User: What is the target, and where does the binder sit on it?

Target sequence: MRLANPGAAMKTLPVVGYGQAHGYLCIHSAPRVMAKNIEWSLDEALGHPCNLKWSLQSLNPGGLRCELTWNGPIGTSSRLASALRGWHYLIFELHEVATQGGEDVMYMHTPELGLFHSTVGPHGDLLINENQIKRVLQENLSTSKIVEELENFVGKTWDNALEPFRLGREKSLAATDKLSV

Starting binder sequence: DSEEEEKKYKRANEVFDEFKEAFREAKEEGDEEEIEKLKDQFLHFLKQLNPSLYAEFYKMFQELL

The two are predicted to dock like this:
Amino acid sequence: MRLANPGAAMKTLPVVGYGQAHGYLCIHSAPRVMAKNIEWSLDEALGHPCNLKWSLQSLNPGGLRCELTWNGPIGTSSRLASALRGWHYLIFELHEVATQGGEDVMYMHTPELGLFHSTVGPHGDLLINENQIKRVLQENLSTSKIVEELENFVGKTWDNALEPFRLGREKSLAATDKLSV
Amino acid sequence: DSEEEEKKYKRANEVFDEFKEAFREAKEEGDEEEIEKLKDQFLHFLKQLNPSLYAEFYKMFQELL
């Protein structure tokens, strides 16, 4: 399951300005030696300091994690994904919620799987390019390979890889809520 | 220009300082797998530098090994 809606509070914000969006980035794992360089790259992509708060990623010893929310023009997620794509060790997910009438954009990345990118429809359904389907049908693949390709089109393989990190985050957030009075 | 070059040097030095500390800790623990990961991560960073900075920080990297 993709992160339950980390932007629930973001969706309550008034929609202002045409062509604007808000978004959420979660870096689940980054090498500690790269944290400053990643932050500098994100600052440049955003056009202002992001002031990341890094913490230890218990699921990947020696790794750091962080989260970032932002408001800005539609397409900011593309710049962020481009900034992060060169760091092959990163585990991250990125979601851009378009303002009224637009489509959301989602990215997921792991070192083993690479970058997943898709548009998300208004009900949370991933949109699949017709030509991808046609290619798979024309390639004379085994049944198991066809299933594998279809699962990749919907990001299932990335969702499976990210699930432990998503569950760990949810447990951490739940524990914090219990400690508050 | 010289301000931009100074900025690039400072940033490279900050990354090298992070590498040095992580490398020292990995050596103290005898964690050979982490040592190799750190080397690869730092070399990946070096390839993004201009030739002058690459040469300088690669030499510093080798002296640390």
């Amino acid at each position: 399951m993709r992160l339950a809606n980390p932007g629930a509070a973001m969706k309550t914000l008034p929609v202002v300005g045409y062509g604007q969006a808000h978004g959420y980035l979660c870096i689940h794992s980054a090498p500690r030696v790269m944290a400053k360089n990643i932050e500098w790259s994100l600052d440049e992509a955003l056009g202002h300091p992001c002031n990341l708060k890094w913490s230890l990623q218990s699921l990947n010893p020696g790794g750091l994690r962080c989260e970032l929310t932002w408001n800005g023009p539609i397409g900011t997620s593309s710049r962020l994904a481009s900034a992060l794509r060169g760091w092959h060790y990163l585990i991250f997910e990125l979601h851009e919620v378009a303002t009224q009438g637009g489509e959301d954009v989602m990215y997921m990345h792991t070192p083993e799987l690479g970058l997943f990118h898709s548009t998300v429809g208004p009900h949370g359904d991933l949109l699949i390019n017709e030509n991808q389907i046609k290619r798979v049908l024309q390639e004379n693949l085994s049944t198991s390979k066809i299933v594998e390709e279809l699962e990749n089109f919907v990001g299932k393989t990335w969702d499976n890889a990210l699930e432990p990190f998503r569950l760990g985050r949810e447990k951490s957030l739940a524990a914090t809520d219990k400690l508050s009075v | 220009d010289s301000e931009e070059e100074e900025k690039k040097y400072k940033r490279a030095n900050e990354v090298f300082d992070e590498f040095k500390e992580a490398f020292r800790e990995a050596k103290e623990e005898g964690d050979e797998e982490e040592i190799e990961k750190l080397k690869d991560q730092f070399l990946h960073f070096l390839k993004q530098l201009n030739p002058s900075l690459y040469a300088e920080f690669y030499k510093m990297f080798q002296e640390l090994l």

Expert: The target is a DUF3145 family protein from an Actinomycetota bacterium. Its site combines a helical face (Val33, Met34, Lys36, Asn37, Trp40 and Glu44), Pro31 on a strand, and a loop from Gly86 to Tyr89. The 65-residue minibinder meets it with helices 1 and 2. All structures and outcomes here are computed, so they are plausible predictions that no measurement has verified.

User: My claim for the first step is that R24N makes a better binder than the starting design. Agree or disagree?

Expert: Disagree; predicted binding is about equal. Neither arginine nor asparagine at this helix 1 position keeps a contact with the target. The starting design remains the current lead.

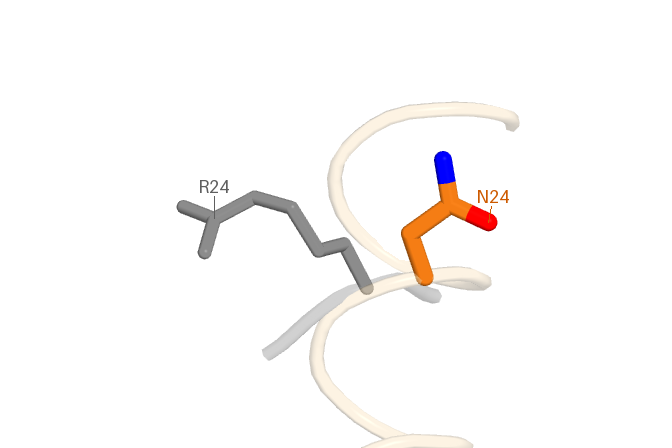
R24N, with the old side chain gray and the new one orange; target residues, blue in close-ups, are too distant to appear here. Throughout, dashed lines are the polar contacts of just the one model drawn; the text goes by what most predictions agree on, which may be fewer bonds.

User: Is R11M bad news for binding?

Expert: Yes, predicted binding is worse. The binder's Arg11, on helix 1, lies against target Trp40 and forms a salt bridge with target Glu44. Methionine has no charge to pair with glutamate, which may explain the loss, though the variant cannot be placed reliably on the target.

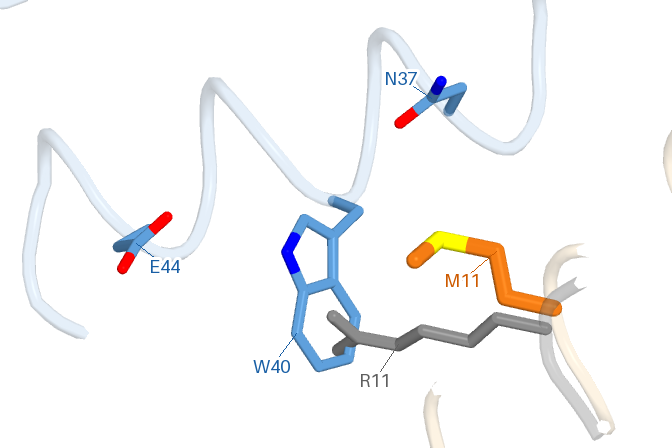
R11M beside target Asn37, Trp40 and Glu44.

User: Quick question: does A22K improve binding?

Expert: No, it is predicted to bind far worse. The binder's Ala22, on helix 1, only grazes target Arg32 and Val33, and with lysine the binding arrangement becomes uncertain. A long, positive side chain may be crowded there and repelled by Arg32.

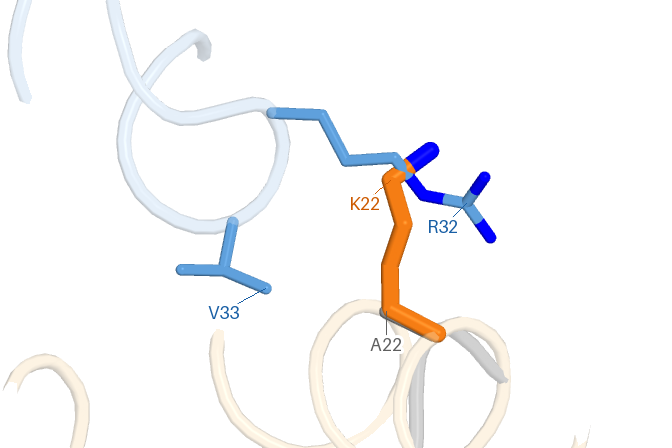
A22K laid onto the current lead's pose, with target Arg32 and Val33.

User: I claim E21Q beats the current lead. Agree?

Expert: Disagree; the two are modelled as about equal. The binder's Glu21 just brushes target Arg32, and glutamine gives up that marginal contact at no apparent cost.

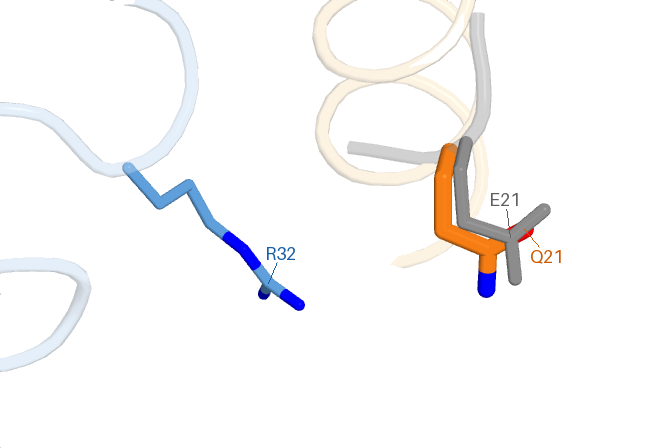
E21Q near target Arg32.

User: Does E25K hurt binding?

Expert: No, it is predicted to be neither good nor bad. The salt bridge from binder Glu25 to target Arg32 disappears, while binder Phe19 replaces Gln41 against target Val33. That bridge seems dispensable, but the mutation is not kept.

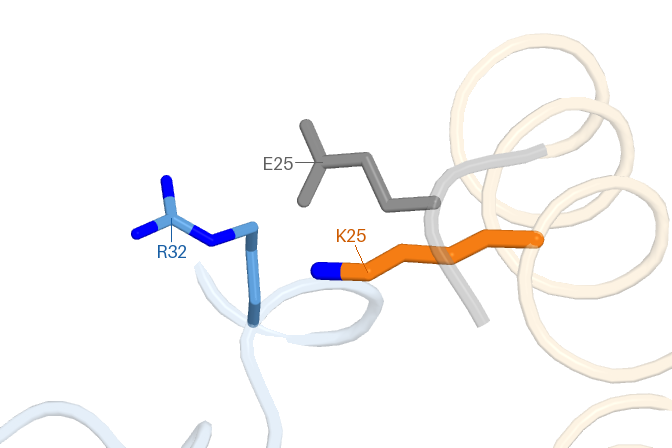
E25K with target Arg32.

User: Does A22G make the binder hold the target better?

Expert: No, computed binding is worse. Glycine loses alanine's light touch on target Arg32 and Val33. Elsewhere, binder Asp40 gains a hydrogen bond to target Tyr89, and binder His44 leaves target His88. Glycine's flexibility may also destabilize helix 1.

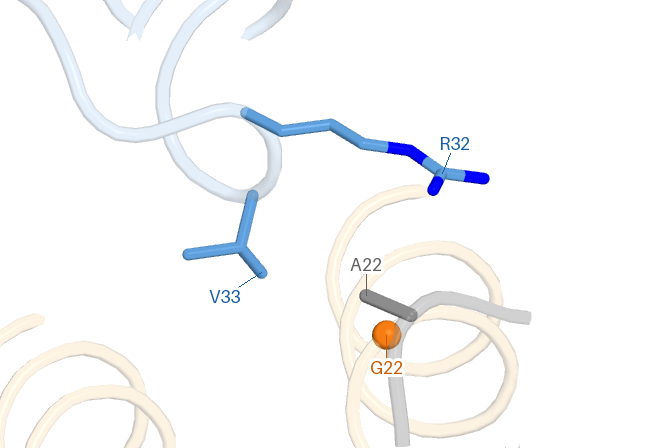
A22G beside target Arg32 and Val33.

User: D40H gives a better binder than the current lead. Agree or disagree?

Expert: Disagree; expected binding is about the same. On binder helix 2, aspartate and histidine alike only skim target Tyr89.

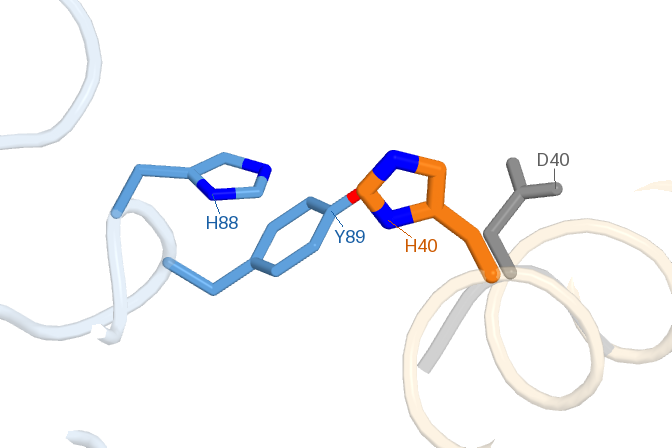
D40H near target His88 and Tyr89.

User: Is A22D bad news?

Expert: Yes, predicted binding falls. Alanine's slight contact with target Arg32 and Val33 gives way to a complex with no dependable arrangement. Aspartate could in principle pair with Arg32, yet both charges fare poorly here, suggesting that size and helix preference matter.

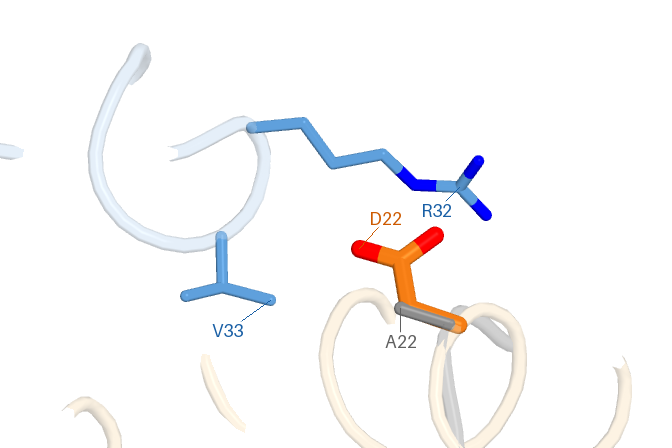
A22D superimposed on the current lead's pose, with target Arg32 and Val33.

User: Does Q41I improve binding?

Expert: Yes, predicted binding goes up, and this becomes the current lead. The binder's Gln41, on helix 2, rests against target Pro31, Val33 and Tyr89. Isoleucine keeps those contacts and adds target Met34, probably suiting this largely nonpolar patch better than an amide does.

Around it, binder Lys37 meets target Tyr89, binder Asp40 hydrogen-bonds to that tyrosine, and binder Leu38 reaches target Val33. The binder's Glu25, His44 and Phe45 lose contact with target Arg32, His88 and Met34, respectively.

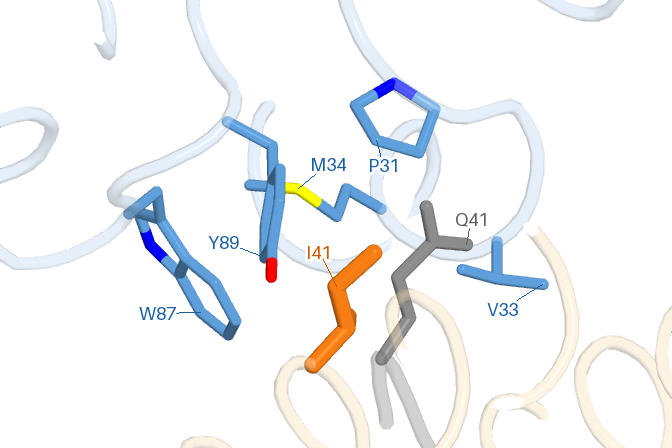
Q41I among target Pro31, Val33, Met34, Trp87 and Tyr89.

User: I claim I41L improves on the current lead. Agree?

Expert: Disagree; they are predicted to bind about equally, so Ile41 stays. Leucine retains target Pro31, Met34 and Tyr89 but misses Val33. The patch appears to accept either hydrophobic shape.

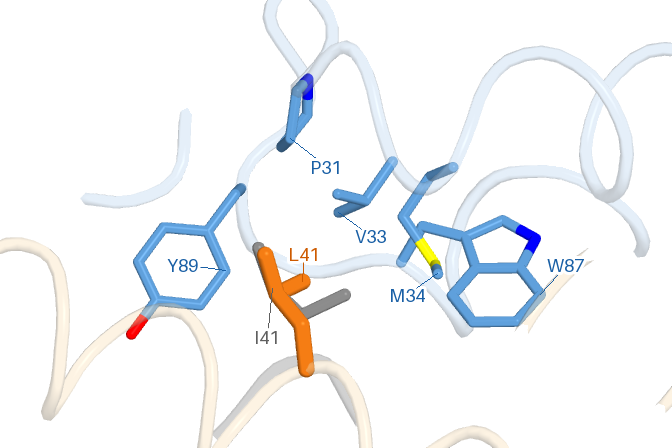
I41L among target Pro31, Val33, Met34, Trp87 and Tyr89.

User: Is H44N bad news for binding?

Expert: No, the prediction is good news, and the mutation joins the current lead. The binder's His44, on helix 2, hydrogen-bonds to the backbone of target Gly86 and lies against Gly86 and Trp87. Asparagine keeps that bond, adds another to target His88, and shifts its packing to His88 and Tyr89. Binder Asp40 also switches its hydrogen bond from target Tyr89 to His88, so a better polar fit to the loop may contribute.

Meanwhile, binder Val15 moves from target Trp40 to Asn37, binder Phe19 gains target Met34, and binder Lys37 leaves target Tyr89.

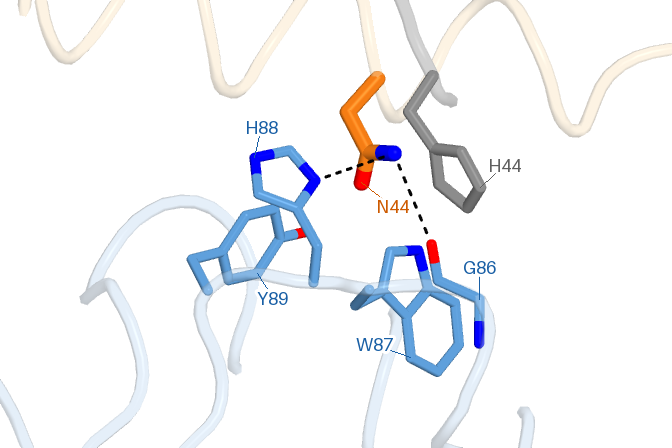
H44N beside target Gly86, Trp87, His88 and Tyr89.

User: Does A22Y make it bind better?

Expert: No, modelled binding is far worse. Where alanine just grazes target Val33, tyrosine presses against Arg32 and Val33. Binder Glu18 and Phe19 lose target Val33, and Phe19 also loses target Met34, although binder Val15 regains target Trp40, and binder Lys37 and Asp40 regain target Tyr89. The ring seems to make its contacts by displacing its neighbors.

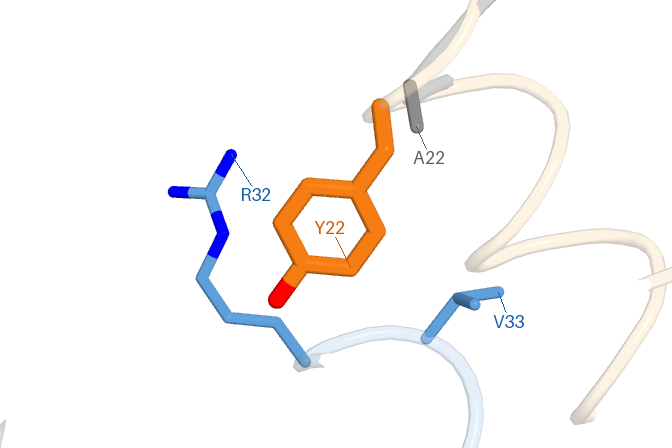
A22Y with target Arg32 and Val33.

User: R11K binds better than the current lead. Agree or disagree?

Expert: Disagree; it is predicted to bind far worse. Lysine still lies on target Trp40 but lacks arginine's salt bridge to target Glu44. Positive charge alone seems insufficient without arginine's reach and flat, hydrogen-bonding tip. At the target's loop, binder Asp40 trades its His88 bond for contact with Tyr89, binder Asn44 loses Tyr89, and binder Gln48 settles against Gly86.

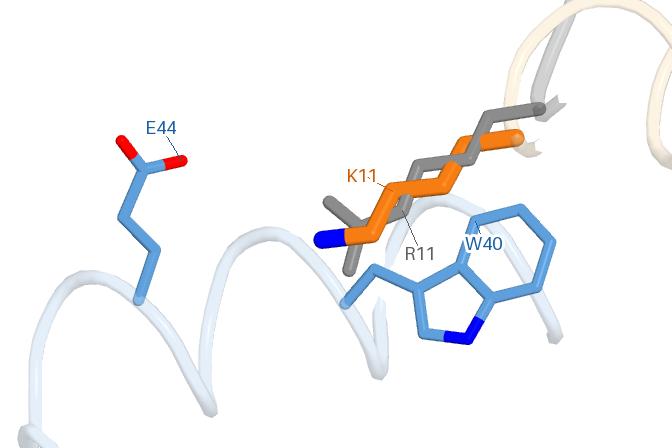
R11K with target Trp40 and Glu44.

User: Does Q48H hurt binding?

Expert: No, predicted binding improves, and the current lead takes on this mutation. The binder's Gln48, on helix 2, hydrogen-bonds to the backbone of target Gly86, whereas histidine rests against Gly86 and Trp87. Laying a ring on the loop may outweigh losing both that bond and binder Val15's contact with target Asn37.

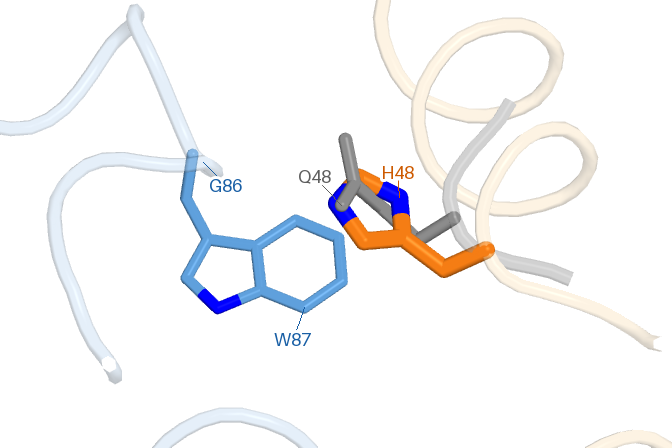
Q48H beside target Gly86 and Trp87.

User: Quick question: does going back with N44H improve binding?

Expert: No, computed binding stays about the same, so Asn44 remains. Both residues bond to the backbone of target Gly86, with histidine contacting Trp87 and His88 instead of His88 and Tyr89. Binder Ile41 replaces Leu38 against target Val33. Asparagine's earlier advantage may depend on its surroundings: with binder His48 present, it shows no hydrogen bond to target His88.

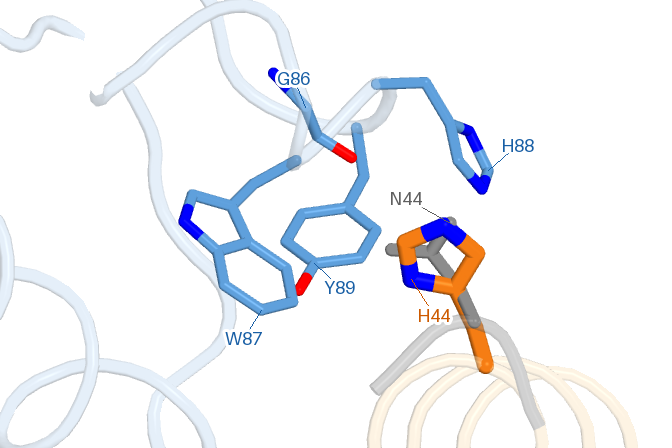
N44H beside target Gly86, Trp87, His88 and Tyr89.

User: I claim F57I beats the current lead. Agree?

Expert: Disagree; predicted binding is worse. Neither residue at this helix 3 position has a lasting target contact, yet binder Phe45 loses target Trp87. Phe57 may support helix 2 from within the binder, though the contacts do not establish that.

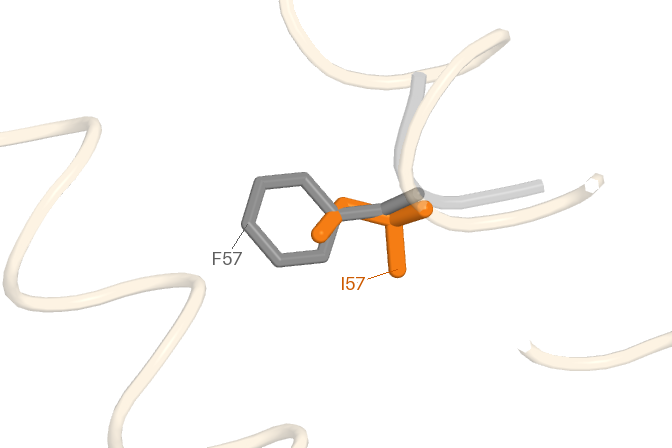
F57I, with no target residue near enough to draw.

User: Which design comes out best overall?

Expert: The one carrying Q41I/H44N/Q48H, which is predicted to bind far better than the start and has a confidently modelled interface.

Final sequence: DSEEEEKKYKRANEVFDEFKEAFREAKEEGDEEEIEKLKDIFLNFLKHLNPSLYAEFYKMFQELL

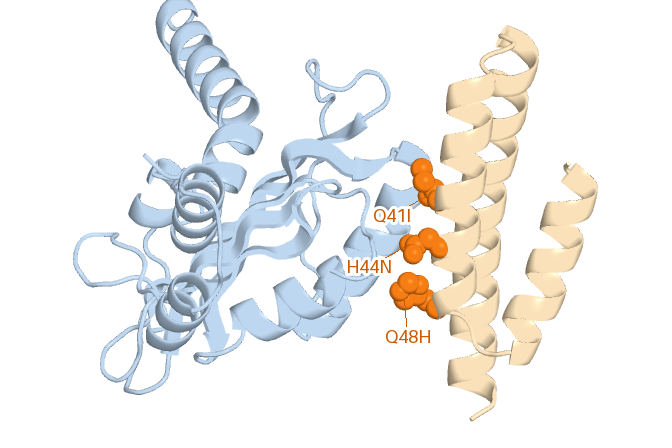
The final complex, with the target pale blue, the binder pale orange and the Q41I/H44N/Q48H side chains as orange spheres.

User: What does this target want from a binder?

Expert: On binder helix 1, the predictions favor arginine at 11, against target Trp40 and Glu44, and alanine at 22. Binder Glu14 pairs with target Lys36 and binder Glu18 covers target Val33, though neither is varied here.

On helix 2, they favor isoleucine or leucine at 41 for the target's Pro31, Met34 and Tyr89 patch, flanked by the binder's untested Leu38 and Phe45. For the target's loop, they favor asparagine or histidine at 44, bonding to the Gly86 backbone, and histidine at 48, against Gly86 and Trp87.

Binder positions 21, 24, 25 and 40 tolerate the mutations tried. The predictions argue against methionine or lysine at 11, glycine or a charged or bulky residue at 22, and trading Phe57's ring for isoleucine.